Designing a minibinder against alkyl hydroperoxide reductase C

A phenylalanine projects from a loop of bacterial alkyl hydroperoxide reductase C, amid charged side chains and a neighbouring helix. This patch is the target for a helical binder of 73 residues. All structures and binding changes here come from computational prediction, and none was observed experimentally.

Target sequence: MLKPGDAAPGWDLPCVLDGRVTRLRLDQIRSGMIVVFFYPRDFSFICPTEVIGFHKARPAFRQEQASIVGISVDSAESHLHWSHELGGISYPLVADEGGKLARQYGVLDEREQAAMRATFVLDAQRIVVYALASSVNVGRSVSETLRVVRALRSGRLCPADWQPGNEFESAEQKF

Starting binder: GSMKEYFKALSPEEQEFLRRLYREEGEAMQRLHESLFRLVQEMKRRGADPADVRAVDRAYIMLGGLMMYLARQ

Predicted structure:
Amino acid sequence: MLKPGDAAPGWDLPCVLDGRVTRLRLDQIRSGMIVVFFYPRDFSFICPTEVIGFHKARPAFRQEQASIVGISVDSAESHLHWSHELGGISYPLVADEGGKLARQYGVLDEREQAAMRATFVLDAQRIVVYALASSVNVGRSVSETLRVVRALRSGRLCPADWQPGNEFESAEQKF
Amino acid sequence: GSMKEYFKALSPEEQEFLRRLYREEGEAMQRLHESLFRLVQEMKRRGADPADVRAVDRAYIMLGGLMMYLARQ
Repeated sequence: MLKPGDAAPGWDLPCVLDGRVTRLRLDQIRSGMIVVFFYPRDFSFICPTEVIGFHKARPAFRQEQASIVGISVDSAESHLHWSHELGGISYPLVADEGGKLARQYGVLDEREQAAMRATFVLDAQRIVVYALASSVNVGRSVSETLRVVRALRSGRLCPADWQPGNEFESAEQKF
Repeated sequence: GSMKEYFKALSPEEQEFLRRLYREEGEAMQRLHESLFRLVQEMKRRGADPADVRAVDRAYIMLGGLMMYLARQ
């Protein structure tokens, strides 16, 4: 699995955005940060809550100069239909058919032939600065991902359970 | 597209039949949907004819859309 400090592998894959099948390269994304989240498959019960949750929170991520990209092994045709059924998703859903990208990120479940629930935050140089993965049937907390993005953007020492508006640790106390 | 629009074209009796079907068979539909997903991935892994993969993938997509629509009714 990719870990903090690792460079994110580049990719150029079909995706669905704005109700259209198109292509997306990682190097086309110009935001300061990128939230890359993997999910097992379209049309499940838990994944829609995550995908819709990121959609609803997208203005808050944009305020932090962070883009969002969702990835599964489903086809672009599947993403197109699923995005429509969800009411339209405002960020790209990438089609990782065959699971090559999930495997490069170290989040492909080879037994299920599907991506784990995994979230990566990439910095401006597309280095991994945060990684989370789970195989459990519990949807990810979108608010926790947003908290992490806000903490990383601050460039400050954020203590345990830090929330926006809380105090920072002093760097001088750490020397 | 199309499952939402297709369902809307049905008569009230046909719509109620599908709602009852989902109440009674929804778990079986979900298990079939999971099986179709696995079949698509296995076919791709084994290098099956792309046309056959698309046919099974479309069945997966259409069942998925139907289930999501019926669950909201």

The binder meets the site mainly through helices 2 and 3. Each step mutates the template, meaning the best design so far, and is compared with it. Residues belong to the binder unless marked as the target's.

Step 1. Problem: F37 in helix 2 rests against target R41, V73 and A114. Y60 in helix 3 lies against target F43 and hydrogen-bonds to target D74 and the backbone of target D42. What do F37→L and Y60→E do? Solution: Predicted binding is much weaker. L37 trades target A114 for D74, while E60 loses the tyrosine's interactions and brings negative charge near target D74. Lost aromatic packing and charge repulsion are both plausible causes.

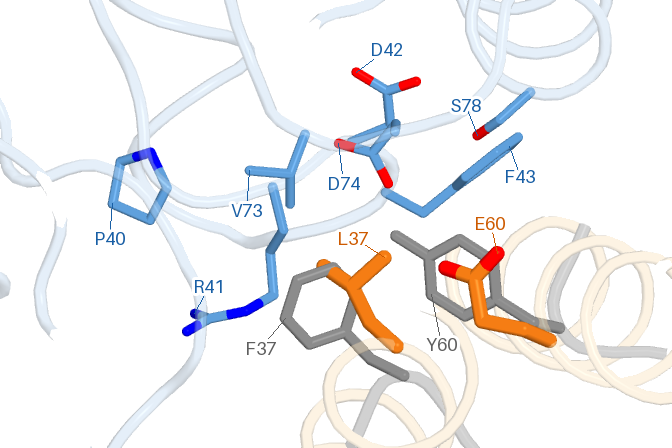
F37→L and Y60→E near target R41, F43, V73 and D74, with old side chains gray, new ones orange and target residues blue. In every panel, a dashed line is a polar contact in that particular model; the description keeps to bonds found in a majority of the models.

Step 2. Problem: G1 makes a backbone hydrogen bond to target H84, and G64 in helix 3 grazes target F43. How do G1→Y and G64→E fare? Solution: The pair badly underperforms in silico. No reliable bound arrangement emerges, so crowding of target F43 by the glutamate is only a guess.

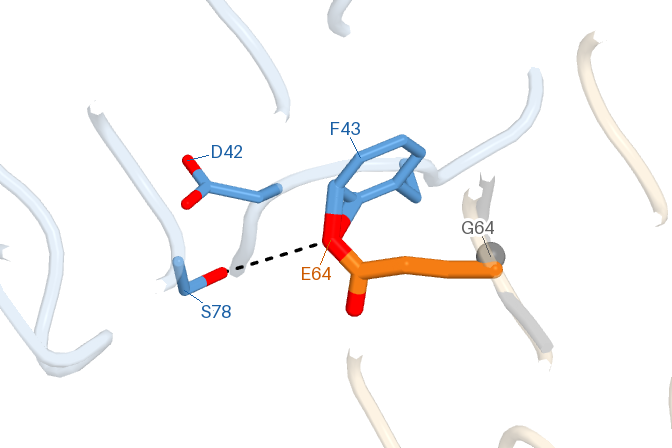
G64→E beside target D42, F43 and S78.

Step 3. Problem: I61 in helix 3 nestles among target F43, E77, S78 and H81. What follows from I61→M together with F37→L, at the contact with target R41, V73 and A114? Solution: The mutant is predicted to bind far more weakly, and its placement is uncertain. Flexible methionine may fit less well than branched isoleucine, but F37→L, shared with step 1, could also be responsible.

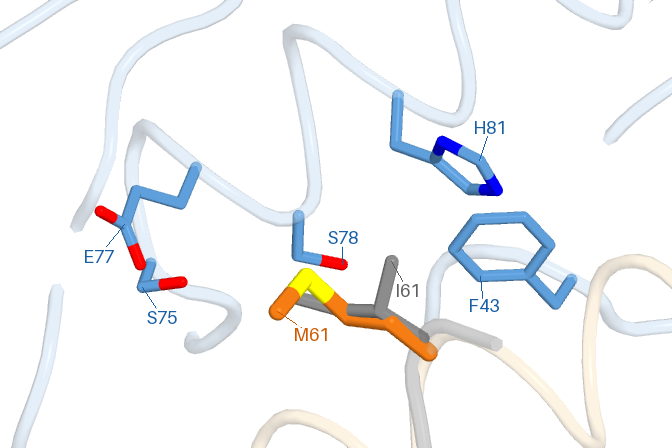
I61→M among target F43, E77, S78 and H81.

Step 4. Problem: D57 in helix 3 hydrogen-bonds to target S75, close to the like charge of target E77. What happens with D57→E, plus G64→R at the edge of target F43? Solution: These mutations are predicted to be very harmful. The model cannot place the binder with confidence. Both side chains grow, and either might disturb the seating of helix 3.

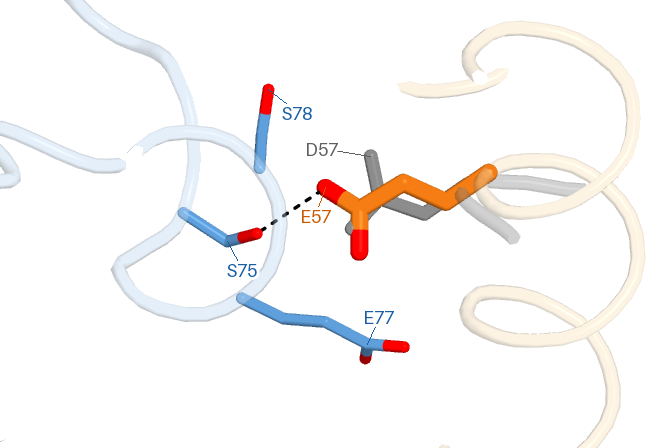
D57→E near target S75, E77 and S78.

Step 5. Problem: R38 in helix 2 forms a salt bridge with target E112, and D57 bonds to target S75. What is the effect of R38→Y and D57→T? Solution: Predicted binding is far weaker. Y38 leans on target E112 and hydrogen-bonds to it, while T57 only brushes target S75. Removing the like charge near target E77 apparently does not repay the lost salt bridge and serine bond.

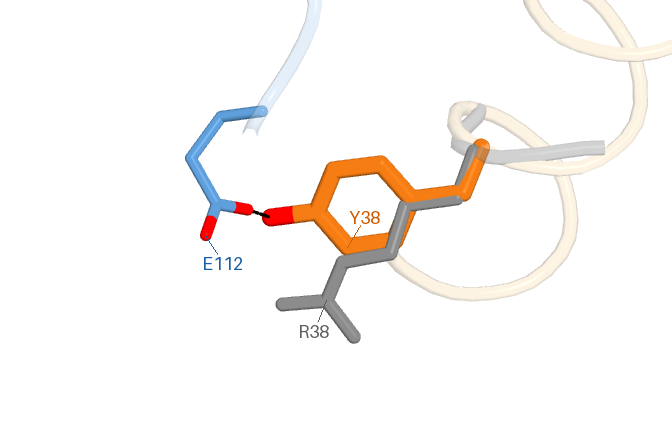
R38→Y beside target E112.

Step 6. Problem: H33 in helix 2 lies against target F43, and G65 in helix 3 skims target F43 and E85. How does the binder respond to H33→F and G65→N? Solution: It underperforms in silico. F33 contacts target R41 and F43, and N65 presses against target F43 and E85. The added contacts do not explain the loss, though the extra bulk may fit poorly.

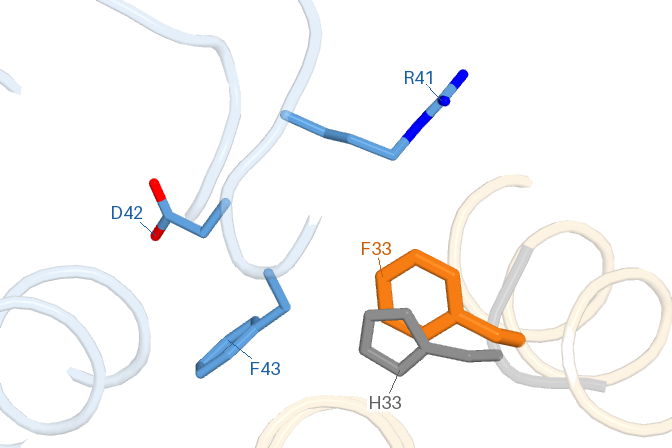
H33→F near target R41, D42 and F43.

Step 7. Problem: What comes of D57→E, at the bond to target S75, combined with G64→Y, where glycine just reaches target F43? Solution: This design is predicted to bind much more weakly. E57 scarcely meets target S75, and Y64 lies across target F43, S44 and F45. The binder shifts, losing the salt bridge from R58 to target E77. Every large residue tried at 64 accompanies a large loss, suggesting little room there, although none is tested alone.

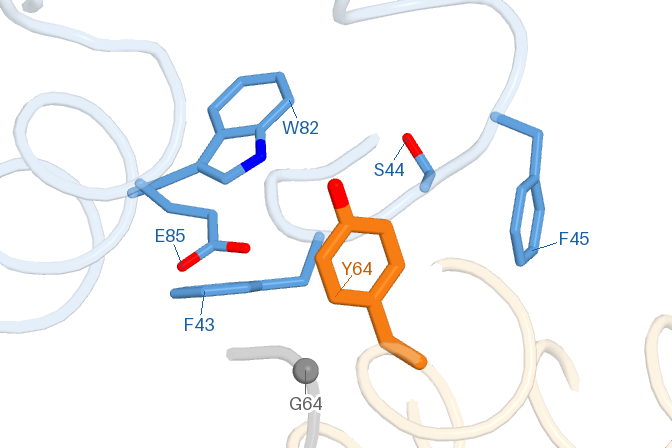
G64→Y near target F43, S44, F45 and W82.

Step 8. Problem: E14 and S35, both in helix 2, make no lasting contact with the target. What do E14→A and S35→D do? Solution: The pair outperforms in silico and becomes the template. Neither new residue engages the target, although R58 gains packing against target E77. The contacts offer little explanation; alanine's preference for helices might contribute.

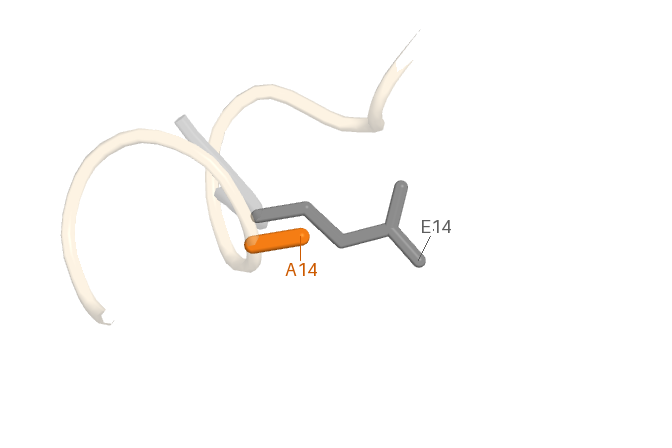
E14→A, with no target residue close enough to draw.

Step 9. Problem: F37 sits against target R41, V73 and A114, and R38 pairs with target E112. How do F37→Y and R38→K compare? Solution: Predicted binding is much weaker. Y37 hydrogen-bonds to the backbone of target Q113 but leaves target A114, and K38 loses the salt bridge. Arginine's reach and the unmodified phenyl ring may each matter, since similar chemistry does not ensure the same fit.

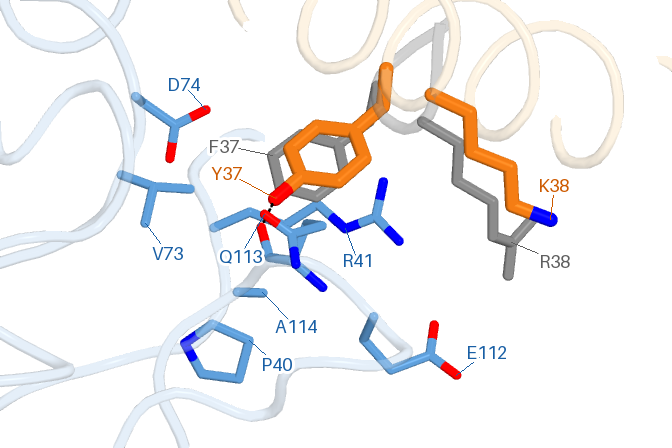
F37→Y and R38→K near target R41, V73, E112, Q113 and A114.

Step 10. Problem: Y22 in helix 2 grazes target F45, while M68 in helix 3 contacts target F43, W82, E85 and L86. What results from Y22→H and M68→Y? Solution: The pair is predicted to be harmless but no improvement, so the template stays. H22 has no persistent contact, and Y68 exchanges target F43 for P48. This largely hydrophobic patch seems to accept a ring too.

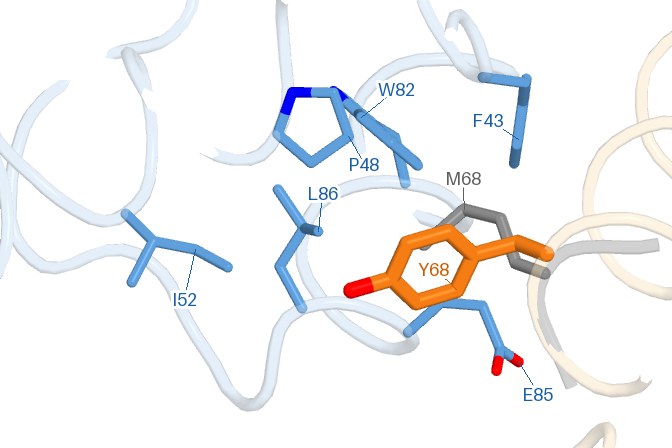
M68→Y among target F43, P48, W82, E85 and L86.

Step 11. Problem: In the template, H33 hydrogen-bonds to target R41 and lies against target F43, while G65 lightly touches target F43 and E85. What about H33→N and G65→A? Solution: The mutant is predicted to bind more tightly and becomes the template. N33 keeps the bond to target R41 but leaves target F43. A65 rests against target E85, with which R72 regains a salt bridge. Alanine may steady helix 3, and compact, polar asparagine may suit the target's arginine. Both are smaller than their step 6 counterparts, but neither can be credited alone.

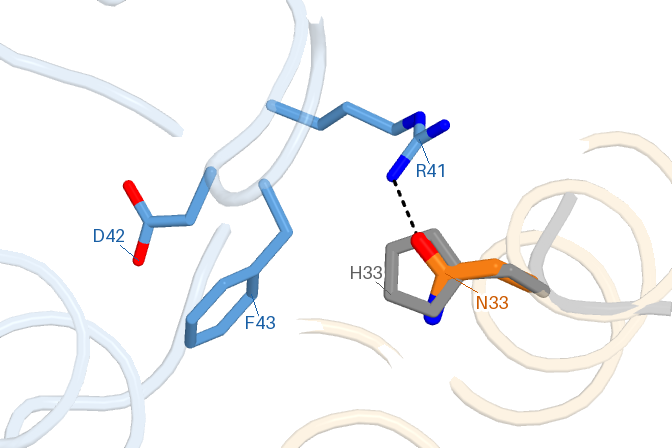
H33→N near target R41, D42 and F43.

Step 12. Problem: G1 now has no stable target contact, and S2 in helix 1 brushes target H84 and E85. What do G1→S and S2→P bring? Solution: Predicted binding is about the same, and neither is kept. S1 hydrogen-bonds to target E85, and P2 lies against target H84. Contacts from a mobile chain end may be worth little.

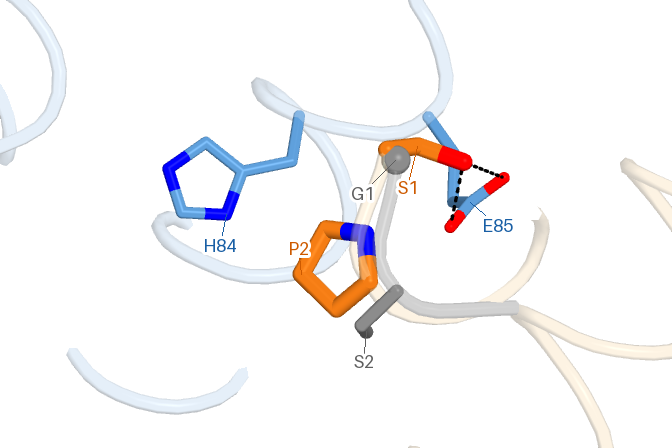
G1→S and S2→P near target H84 and E85.

Step 13. Problem: Q15 and R31 in helix 2 do not engage the target. How do Q15→R and R31→E fare? Solution: The design ties with the template in silico and is set aside. M62 gains contact with target H81, but both new residues stay off the interface, which probably explains the tolerance.

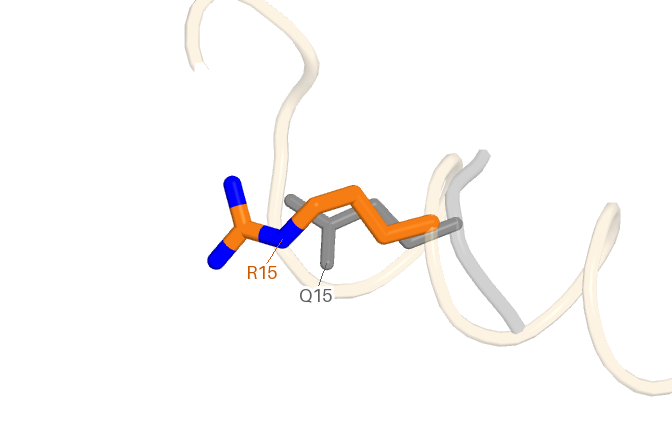
Q15→R, with no target residue within drawing range.

Step 14. Problem: What happens when G1→S joins R31→E, both at positions without lasting target contacts? Solution: Predicted binding is essentially unchanged, and the template stands. Neither new residue holds on to the target, so the serine's bond in step 12 seems dispensable.

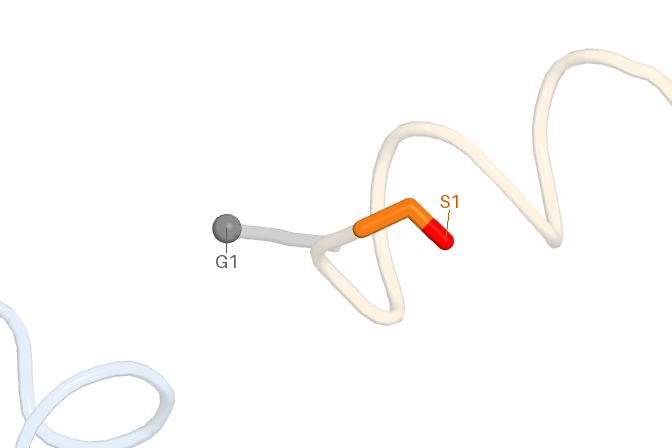
G1→S, with the old binder laid onto the new pose and no target residue near enough to draw.

Step 15. Problem: M68 now rests against target F43 and W82. What is the effect of M68→L with G1→S at the free chain end? Solution: The pair is predicted to be neutral and is not retained. S1 stays unengaged, and L68 contacts target E85 instead of the aromatic rings. As in step 10, position 68 seems to tolerate different bulky, largely nonpolar side chains.

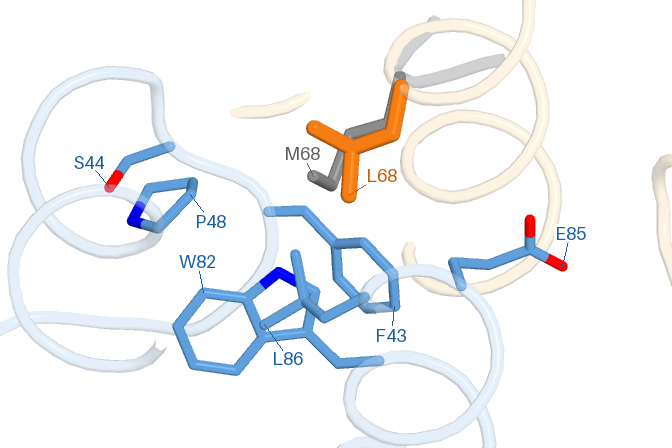
M68→L near target F43, W82, E85 and L86.

Step 16. Problem: R58 in helix 3 forms a salt bridge with target E77, and Y60 contacts target D42, F43 and D74. What follows from R58→Y and Y60→M? Solution: Predicted binding is weaker. Y58 only skims target H81, M60 hardly reaches target R41 and D74, and R72 loses its salt bridge to target E85. The lost polar interactions are a likely cause; like glutamate earlier, methionine does not reproduce the tyrosine's bonds.

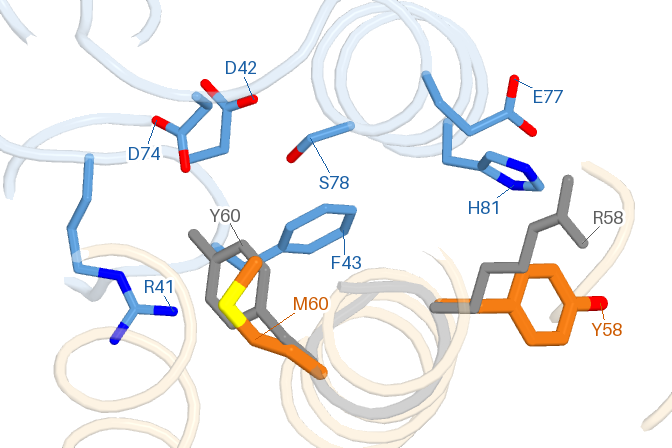
R58→Y and Y60→M near target D42, F43, D74, E77 and H81.

The best design overall is the step 11 template, carrying E14→A, S35→D, H33→N and G65→A. It outperforms the starting binder in silico, with a confidently modelled interface.

Final binder: GSMKEYFKALSPEAQEFLRRLYREEGEAMQRLNEDLFRLVQEMKRRGADPADVRAVDRAYIMLGALMMYLARQ

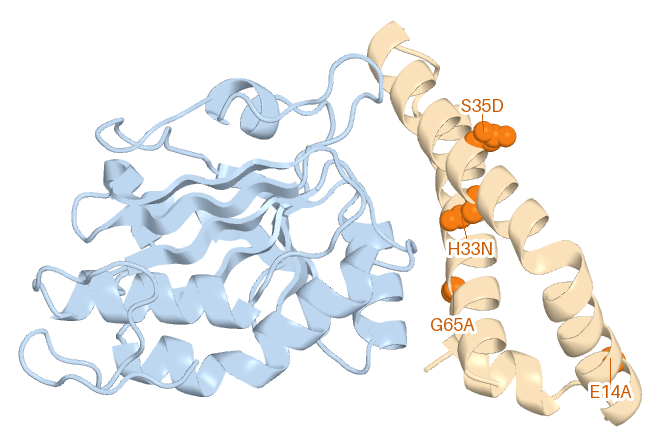
The final complex, with the target pale blue, the binder pale orange and side chains that differ from the start as orange spheres.

What does this target want? Because mutations come in pairs, single-position preferences are inferences. The predictions favor surrounding target F43 with nonpolar surface from Y60, I61 and a bulky residue at 68, where methionine, leucine and tyrosine all serve. Tyrosine at 60 also supplies hydrogen bonds to target D42 and D74, while phenylalanine at 37 fits against target R41, V73 and A114.

Around this core, the predictions favor arginines at 38 and 58 facing target E112 and E77, aspartate at 57 for target S75, and compact, polar asparagine at 33 for target R41. E34, K44 and R72 add salt bridges to target R41, E97 and E85, though they are never varied. Helix 3 fares best with glycine at 64 and alanine at 65. The predictions argue against bulk at 64, negative charge at 60 beside target D74, and trading salt bridges for aromatic rings or even seemingly conservative replacements at 37 and 38.